Biochemist: How does a small protein hold a surface where greasy side chains sit beside positive charges? That is the problem posed by this transposase IS200-like domain-containing protein from a viral metagenome.

The target sequence is: MSADHIHFFLNLRDHIKLYHWQTHIYARHIATDKMLETFEKSIDSFVEIYIGKYGRPKITGKNAEITLHNLTEPGVIRVINAAIKYLQGPLTKSLKAAADTDLINIRDEMIAELNQLLYLFTLH

The starting minibinder, of 63 residues, is: MKSRKEQVREAIEEAKRLAEKVGADYGHFEFKVSLLVLDDEEYLRALRKYIRALREKERRQAQ

Predicted starting complex, target first:
């Protein structure tokens, strides 16, 4: 469902931005800053193409709410990994292998950006 | 003796199975619960609560 995907994107972005402000690890502060710049463009492209193909979703119920949580340093890593799993599973299930190669390409770029973020988190 | 981590793994597999069966979005649950930064005991409780909800949805669909 496209409303679930929009909620996922906004929820992930908001939590990474909050973590970016809260972290005491300077390298991770910088890494998330760079990630947010590129990832926001990826979200916009994905959502606009999806809406163009499949229509504007109505945002209702659970998808209308984002509750902000403080993330510990291990917690943000778990969130990034869960986000990769969401992109590979639920988001991919909504895409058609032949018709949605454009969206799949963007999904692949998003996964790459998140994996690169995890790599940068190993630096100090 | 079965560790808390093993109990968590078993609960994850049960939750995935039930979610698929009832058409629920396990990936959305997993993402949301990861934001709470739970220890293994808290995570197991969250998973068991989710499993109970999925089992209730399964019963309603069987009517």
């Amino acid at each position: 469902m496209s409303a679930d995907h929009i909620h996922f994107f906004l929820n992930l972005r908001d939590h990474i931005k909050l973590y970016h402000w809260q972290t005491h690890i300077y390298a991770r502060h910088i890494a998330t800053d760079k990630m947010l710049e590129t990832f926001e463009k990826s979200i916009d492209s994905f959502v606009e193409i999806y809406i163009g193909k499949y229509g504007r979703p109505k945002i209702t119920g659970k998808n209308a709410e984002i509750t902000l949580h403080n993330l510990t340093e291990p917690g943000v890593i778990r969130v990034i990994n869960a986000a990769i799993k969401y992109l590979q599973g639920p988001l991919t299930k909504s895409l058609k292998a032949a018709a949605d190669t454009d969206l799949i390409n963007i999904r692949d770029e998003m996964i790459a950006e998140l994996n690169q973020l995890l790599y940068l988190f190993t630096l100090h | 003796m079965k560790s808390r981590k093993e109990q968590v793994r078993e609960a994850i597999e049960e939750a995935k199975r039930l979610a698929e069966k009832v058409g629920a979005d396990y990936g959305h649950f997993e993402f949301k619960v990861s934001l709470l930064v739970l220890d293994d005991e808290e995570y197991l409780r969250a998973l068991r609560k989710y499993i109970r909800a999925l089992r209730e949805k399964e019963r309603r669909q069987a009517q």

Structural biologist: It has to cover nonpolar surface without stranding polar groups away from water. All structures and binding changes here are computed predictions, not laboratory measurements. Each trial is compared with the parent sequence, the best design so far.

Biochemist: Binder E30, in helix 2, forms a salt bridge with target K85. How does E30R stack up against the parent sequence?

Structural biologist: Behind it in predicted binding, with no reliable pose. Arginine probably turns an attraction to K85 into repulsion.

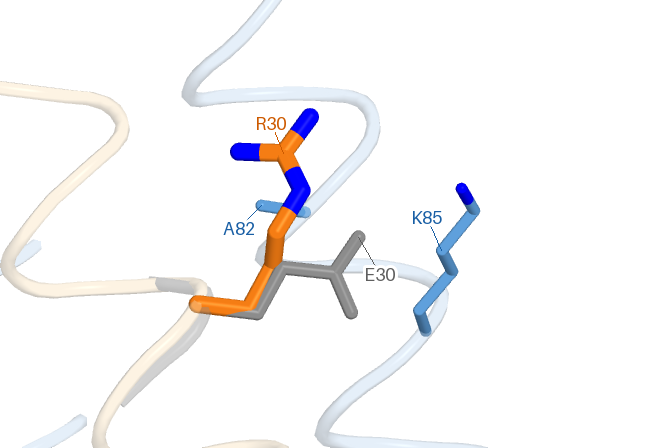
E30R near target A82 and K85, with the old side chain gray, the new one orange and target residues blue. These views use one predicted model apiece and draw its polar contacts as dashes; a bond that most other predictions lack is treated as absent in the text.

Biochemist: In the same helix, F31 nestles among target F8, N11, L12, A82 and A83, while L36 touches target H69. Is F31L/L36F an improvement or a liability?

Structural biologist: A predicted liability, and its placement is uncertain. Leucine may underfill the ring's pocket, but either edit could be responsible.

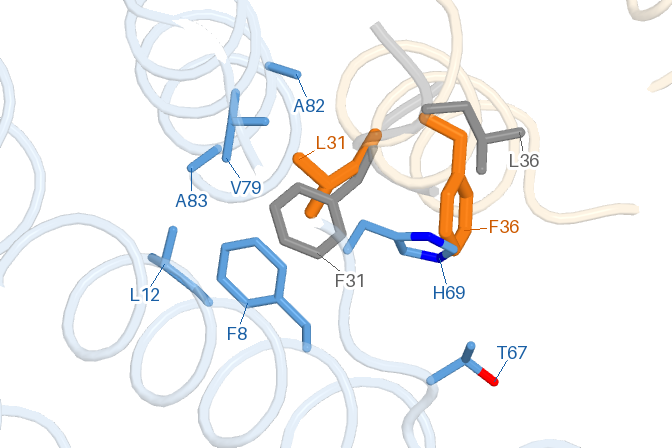
F31L/L36F overlaid on the parent pose, with target F8, L12 and H69.

Biochemist: S34, also in helix 2, lies against target R78 and V79. Does S34N lose affinity?

Structural biologist: Yes, predicted affinity falls. The new contacts are unresolved, but asparagine may be too bulky here.

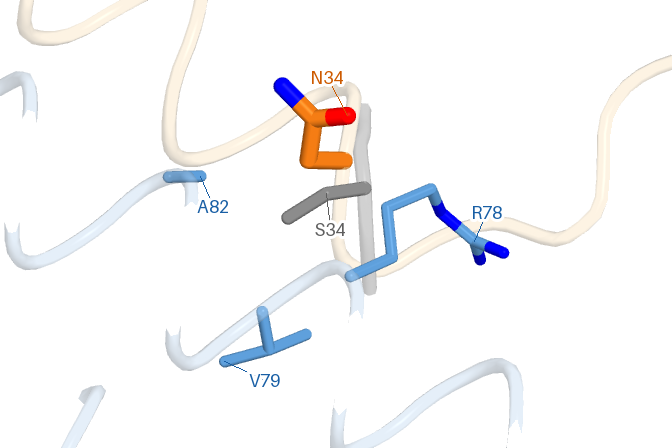
S34N beside target R78, V79 and A82.

Biochemist: Helix residue L35 touches target H15, H69 and V79, and loop residue V37 touches target T72. Would L35A/V37N hurt the binder's grip?

Structural biologist: No, binding is expected to hold about steady, and the parent sequence stays. A35 keeps only H69, and binder S34 loses V79. However, N37 rests against target R78 and hydrogen-bonds to it, while binder K32 reaches target H7. These gains may offset the losses.

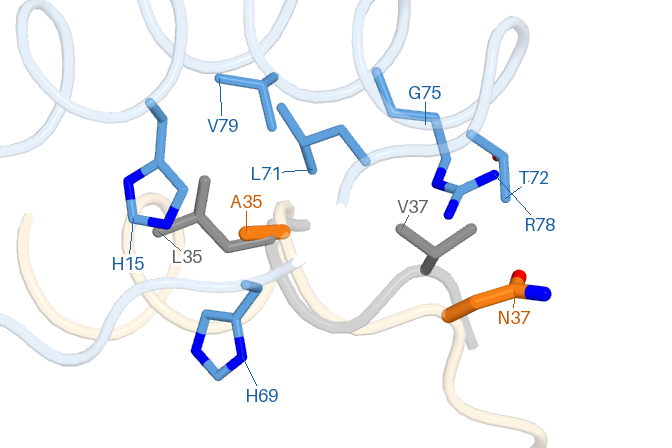
L35A/V37N with target H15, H69, T72, R78 and V79.

Biochemist: Loop residue D25 touches target P90, near the like charge of target D4. True or false: D25Y would cost some binding.

Structural biologist: False; predicted binding is about the same, so the edit isn't kept. With no dependable pose, the contacts offer no explanation.

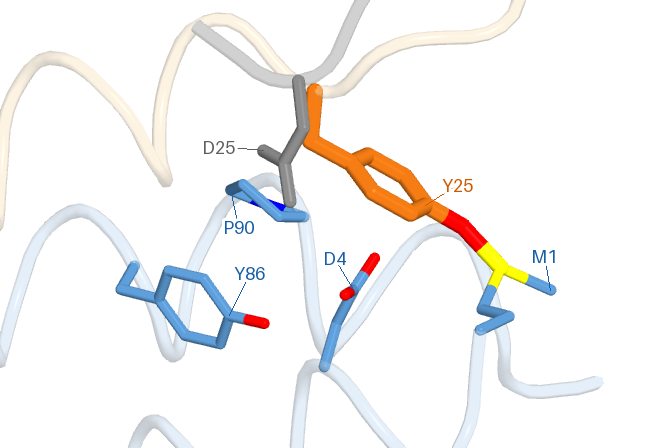
D25Y near target D4, Y86 and P90.

Biochemist: Back to S34, against target R78 and V79. How does S34D compare with the parent sequence?

Structural biologist: It falls behind in the predictions, and its geometry is uncertain. Aspartate might seem to suit a nearby arginine, but like asparagine it is larger than serine and may be costly to bury beside valine.

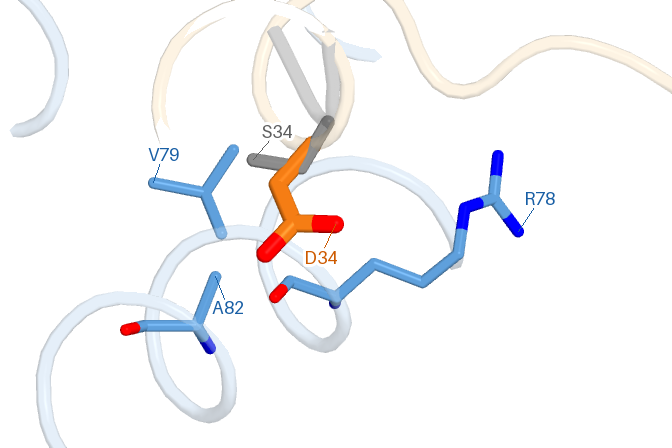
S34D overlaid on the parent pose, with target R78, V79 and A82.

Biochemist: D25F/F31L changes the residues at target P90 and in the pocket around target F8. Does it help or harm?

Structural biologist: It harms modelled binding, leaving no trustworthy pose. I suspect the loss of the F31 ring, though this pair can't isolate it.

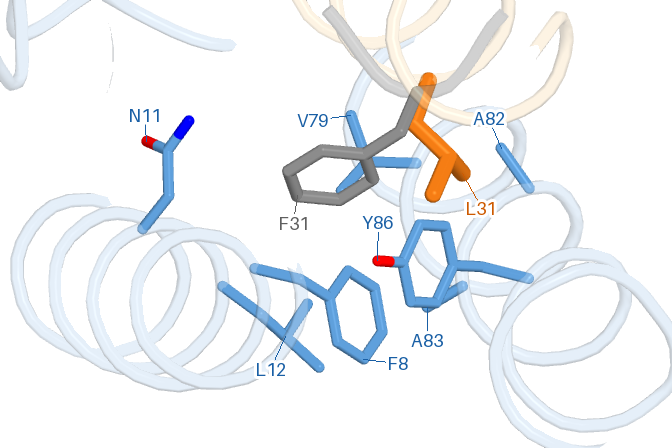
The F31L edit of this pair on the parent pose, with target F8, L12 and A83.

Biochemist: Does F31N, alone in that pocket, lose affinity?

Structural biologist: Yes, computed affinity drops. Its contacts are unclear, but a small polar amide probably replaces a buried ring poorly.

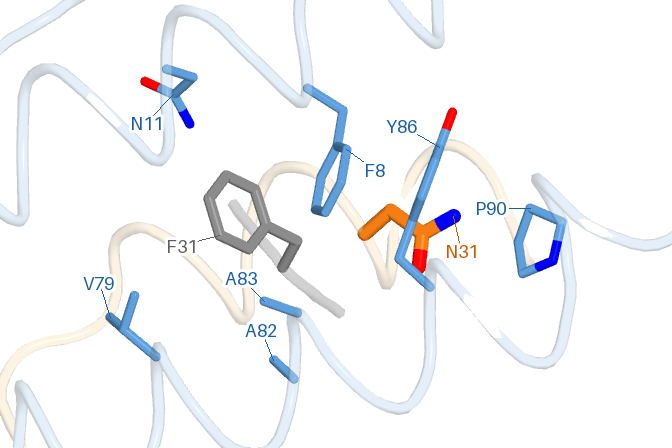
F31N among target F8, N11, A82 and A83.

Biochemist: In helix 2, H28 leans on target Y86 and E30 pairs with target K85. Would H28Y/E30D weaken the grip?

Structural biologist: No, predicted binding is roughly level, and the parent sequence stays. The arrangement is uncertain, though keeping a ring and a negative charge may preserve enough of the chemistry.

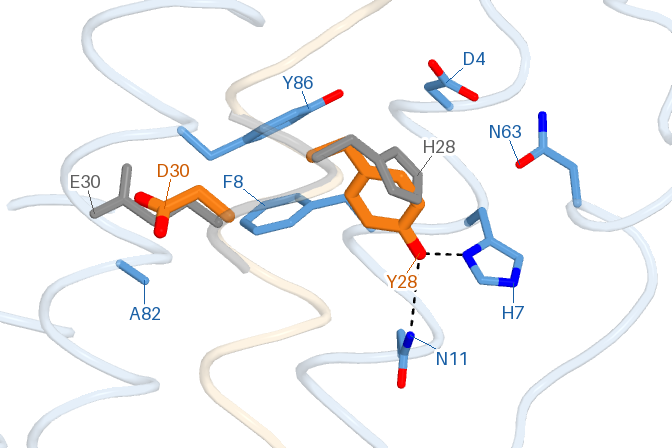
H28Y/E30D with target D4, F8, A82 and Y86.

Biochemist: F31 fills its pocket, and L35 meets target H15, H69 and V79. True or false: F31L/L35K would cost binding.

Structural biologist: True, in the prediction, and no pose is convincing. A smaller pocket residue, a charge on a largely nonpolar patch, or both could explain it.

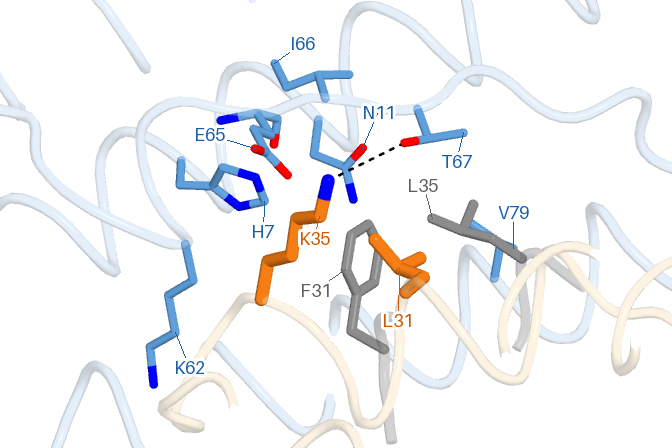
F31L/L35K with target H7, N11, I66 and V79.

Biochemist: G27, in helix 2, only grazes target Y86 and P90. Where does G27A stand against the parent sequence?

Structural biologist: Ahead in predicted binding, so it is carried forward. Alanine settles against target K85 and P90. Its methyl probably fills a small gap, and may also steady the helix, since alanine favors helices more than glycine does.

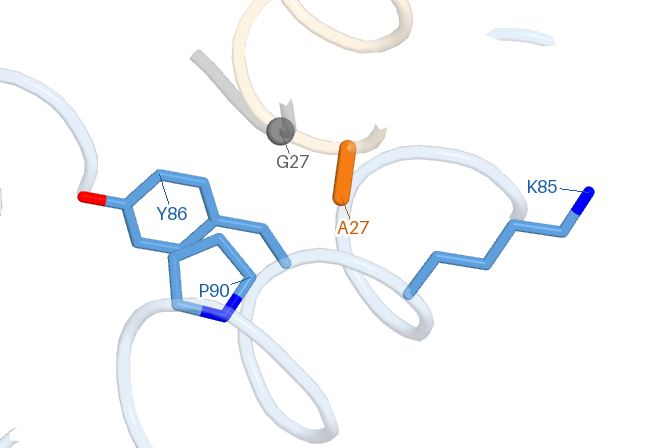
G27A beside target K85, Y86 and P90.

Biochemist: L35 still touches target H15, H69 and V79. Is L35A alone a benefit or a liability?

Structural biologist: A large predicted liability, with no reliable placement. Alanine is probably too short to span that patch. This suggests V37N compensated in the earlier pair, although the parent sequence also differs.

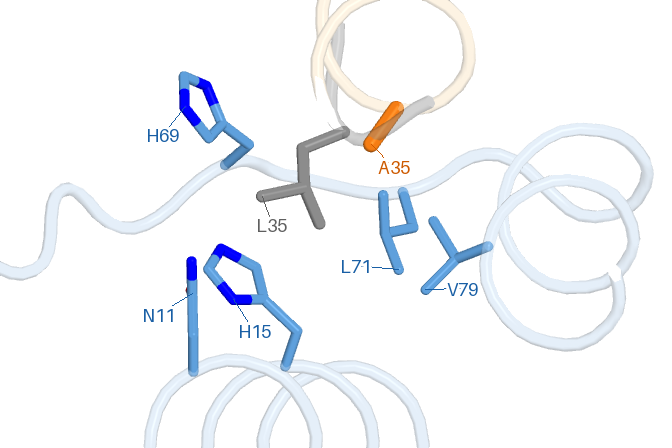
L35A overlaid on the parent pose, with target H15, H69 and V79.

Biochemist: And F31, still among target F8, N11, L12, A82 and A83? Does F31L alone lose affinity?

Structural biologist: Yes, predicted affinity falls sharply. The pose is unresolved, but this time the edit is isolated. Being hydrophobic seems insufficient, and the pocket probably needs phenylalanine's size and flat face.

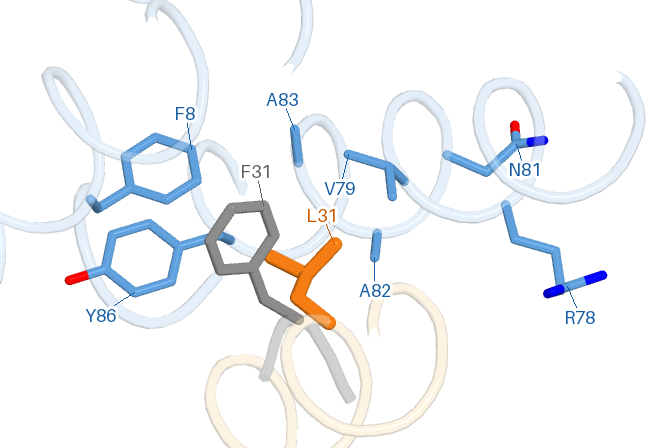
F31L overlaid on the parent pose, with target F8, A82 and A83.

Biochemist: Loop residue V37 now only brushes target N70 and T72. Would V37E hurt the grip?

Structural biologist: No, it greatly improves predicted binding and joins the parent sequence. Glutamate lies against target L71 and T72, hydrogen-bonds to both the backbone and side chain of T72, and forms a salt bridge with target R78. Its carboxylate probably anchors the loop through polar partners that valine's side chain cannot use.

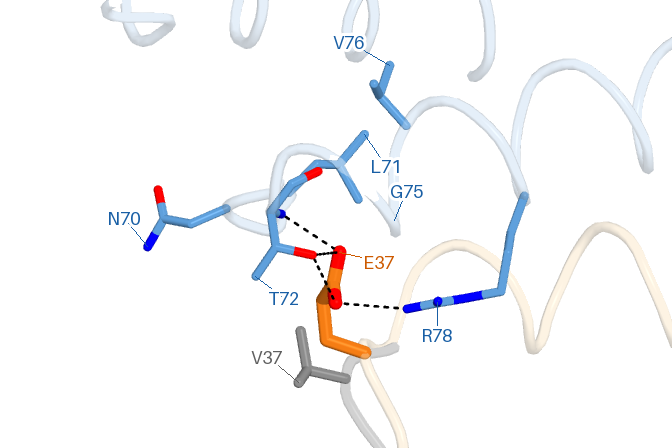
V37E with target N70, L71, T72 and R78.

Biochemist: D25 now forms a salt bridge with target K93 besides touching P90, and F31 remains in its pocket. True or false: D25N/F31D would cost binding.

Structural biologist: True, and the predicted loss is large. The new contacts can't be trusted. Burying a charge in the pocket is probably expensive, but neutralizing D25 may contribute too.

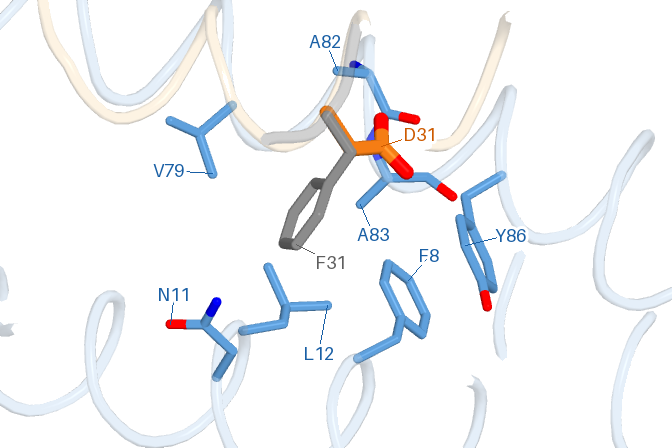
The F31D edit of this pair on the parent pose, with target F8, L12 and A83.

Biochemist: H28 now touches target D4 and Y86, and L36 touches target H69. How does H28A/L36M stack up?

Structural biologist: Ahead in modelled binding, so both edits are kept. A28 retains Y86 but leaves D4, M36 stays on H69, and binder L35 regains contact with H69. A smaller side chain at one end and a more flexible one at the other may seat the helix better, but neither edit can take the credit alone.

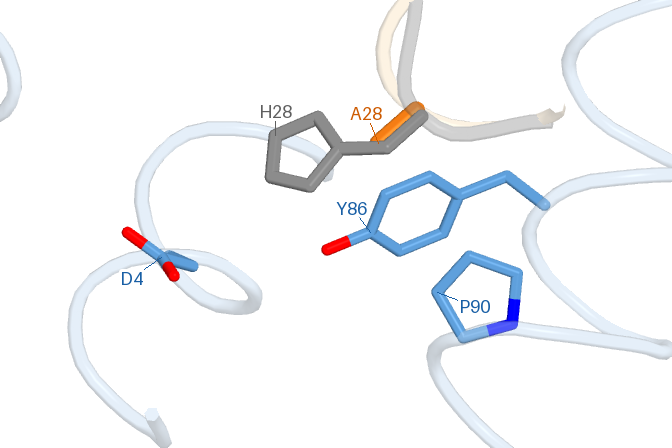
The H28A edit of this pair, with target D4, Y86 and P90.

Biochemist: E37 engages target L71, T72 and R78. Does E37A lose affinity?

Structural biologist: Yes, predicted affinity is lost, so E37 stays. Alanine merely skims target N70, without the hydrogen bonds or salt bridge, supporting the idea that the carboxylate matters.

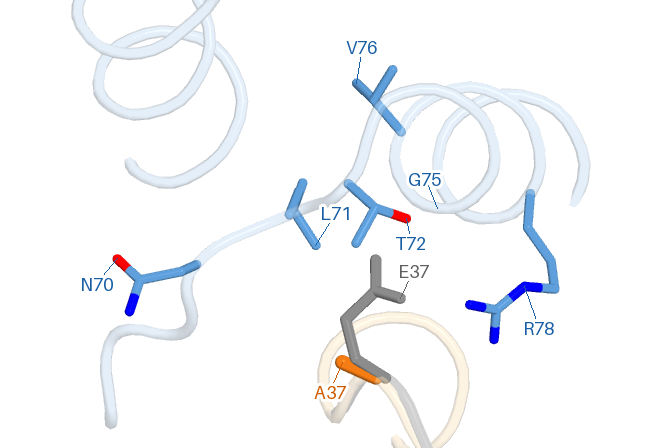
E37A with target N70, L71, T72 and R78.

Biochemist: Which design is best overall?

Structural biologist: G27A/H28A/L36M/V37E, which has a confidently modelled interface and is predicted to bind far better than the start.

Its sequence is: MKSRKEQVREAIEEAKRLAEKVGADYAAFEFKVSLMELDDEEYLRALRKYIRALREKERRQAQ

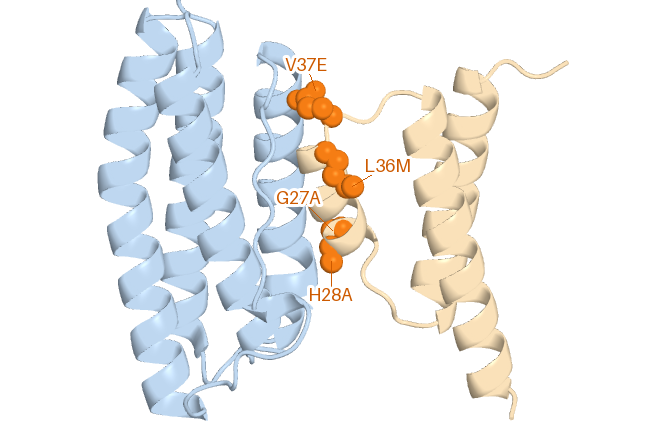
The final complex, with the target pale blue, the binder pale orange and the G27A/H28A/L36M/V37E side chains as orange spheres.

Biochemist: So what does this target want from a binder?

Structural biologist: The predictions favor a hydrophobic center flanked by acids. Binder F31 fills the pocket around target F8, L12 and A83, and binder L35 spans target H15, H69 and V79. At the edges, binder E37 reaches target T72 and R78, and binder E30 pairs with target K85. Binder D25 meets target K93, though its importance is less clear.

They also favor small binder side chains at the close approaches, alanine at 27 and serine at 34, with A28 and M36 supported only as a pair. They disfavor smaller or polar residues at 31, trimming 35 on its own, asparagine or aspartate at 34, a positive charge at 30 and losing the carboxylate at 37.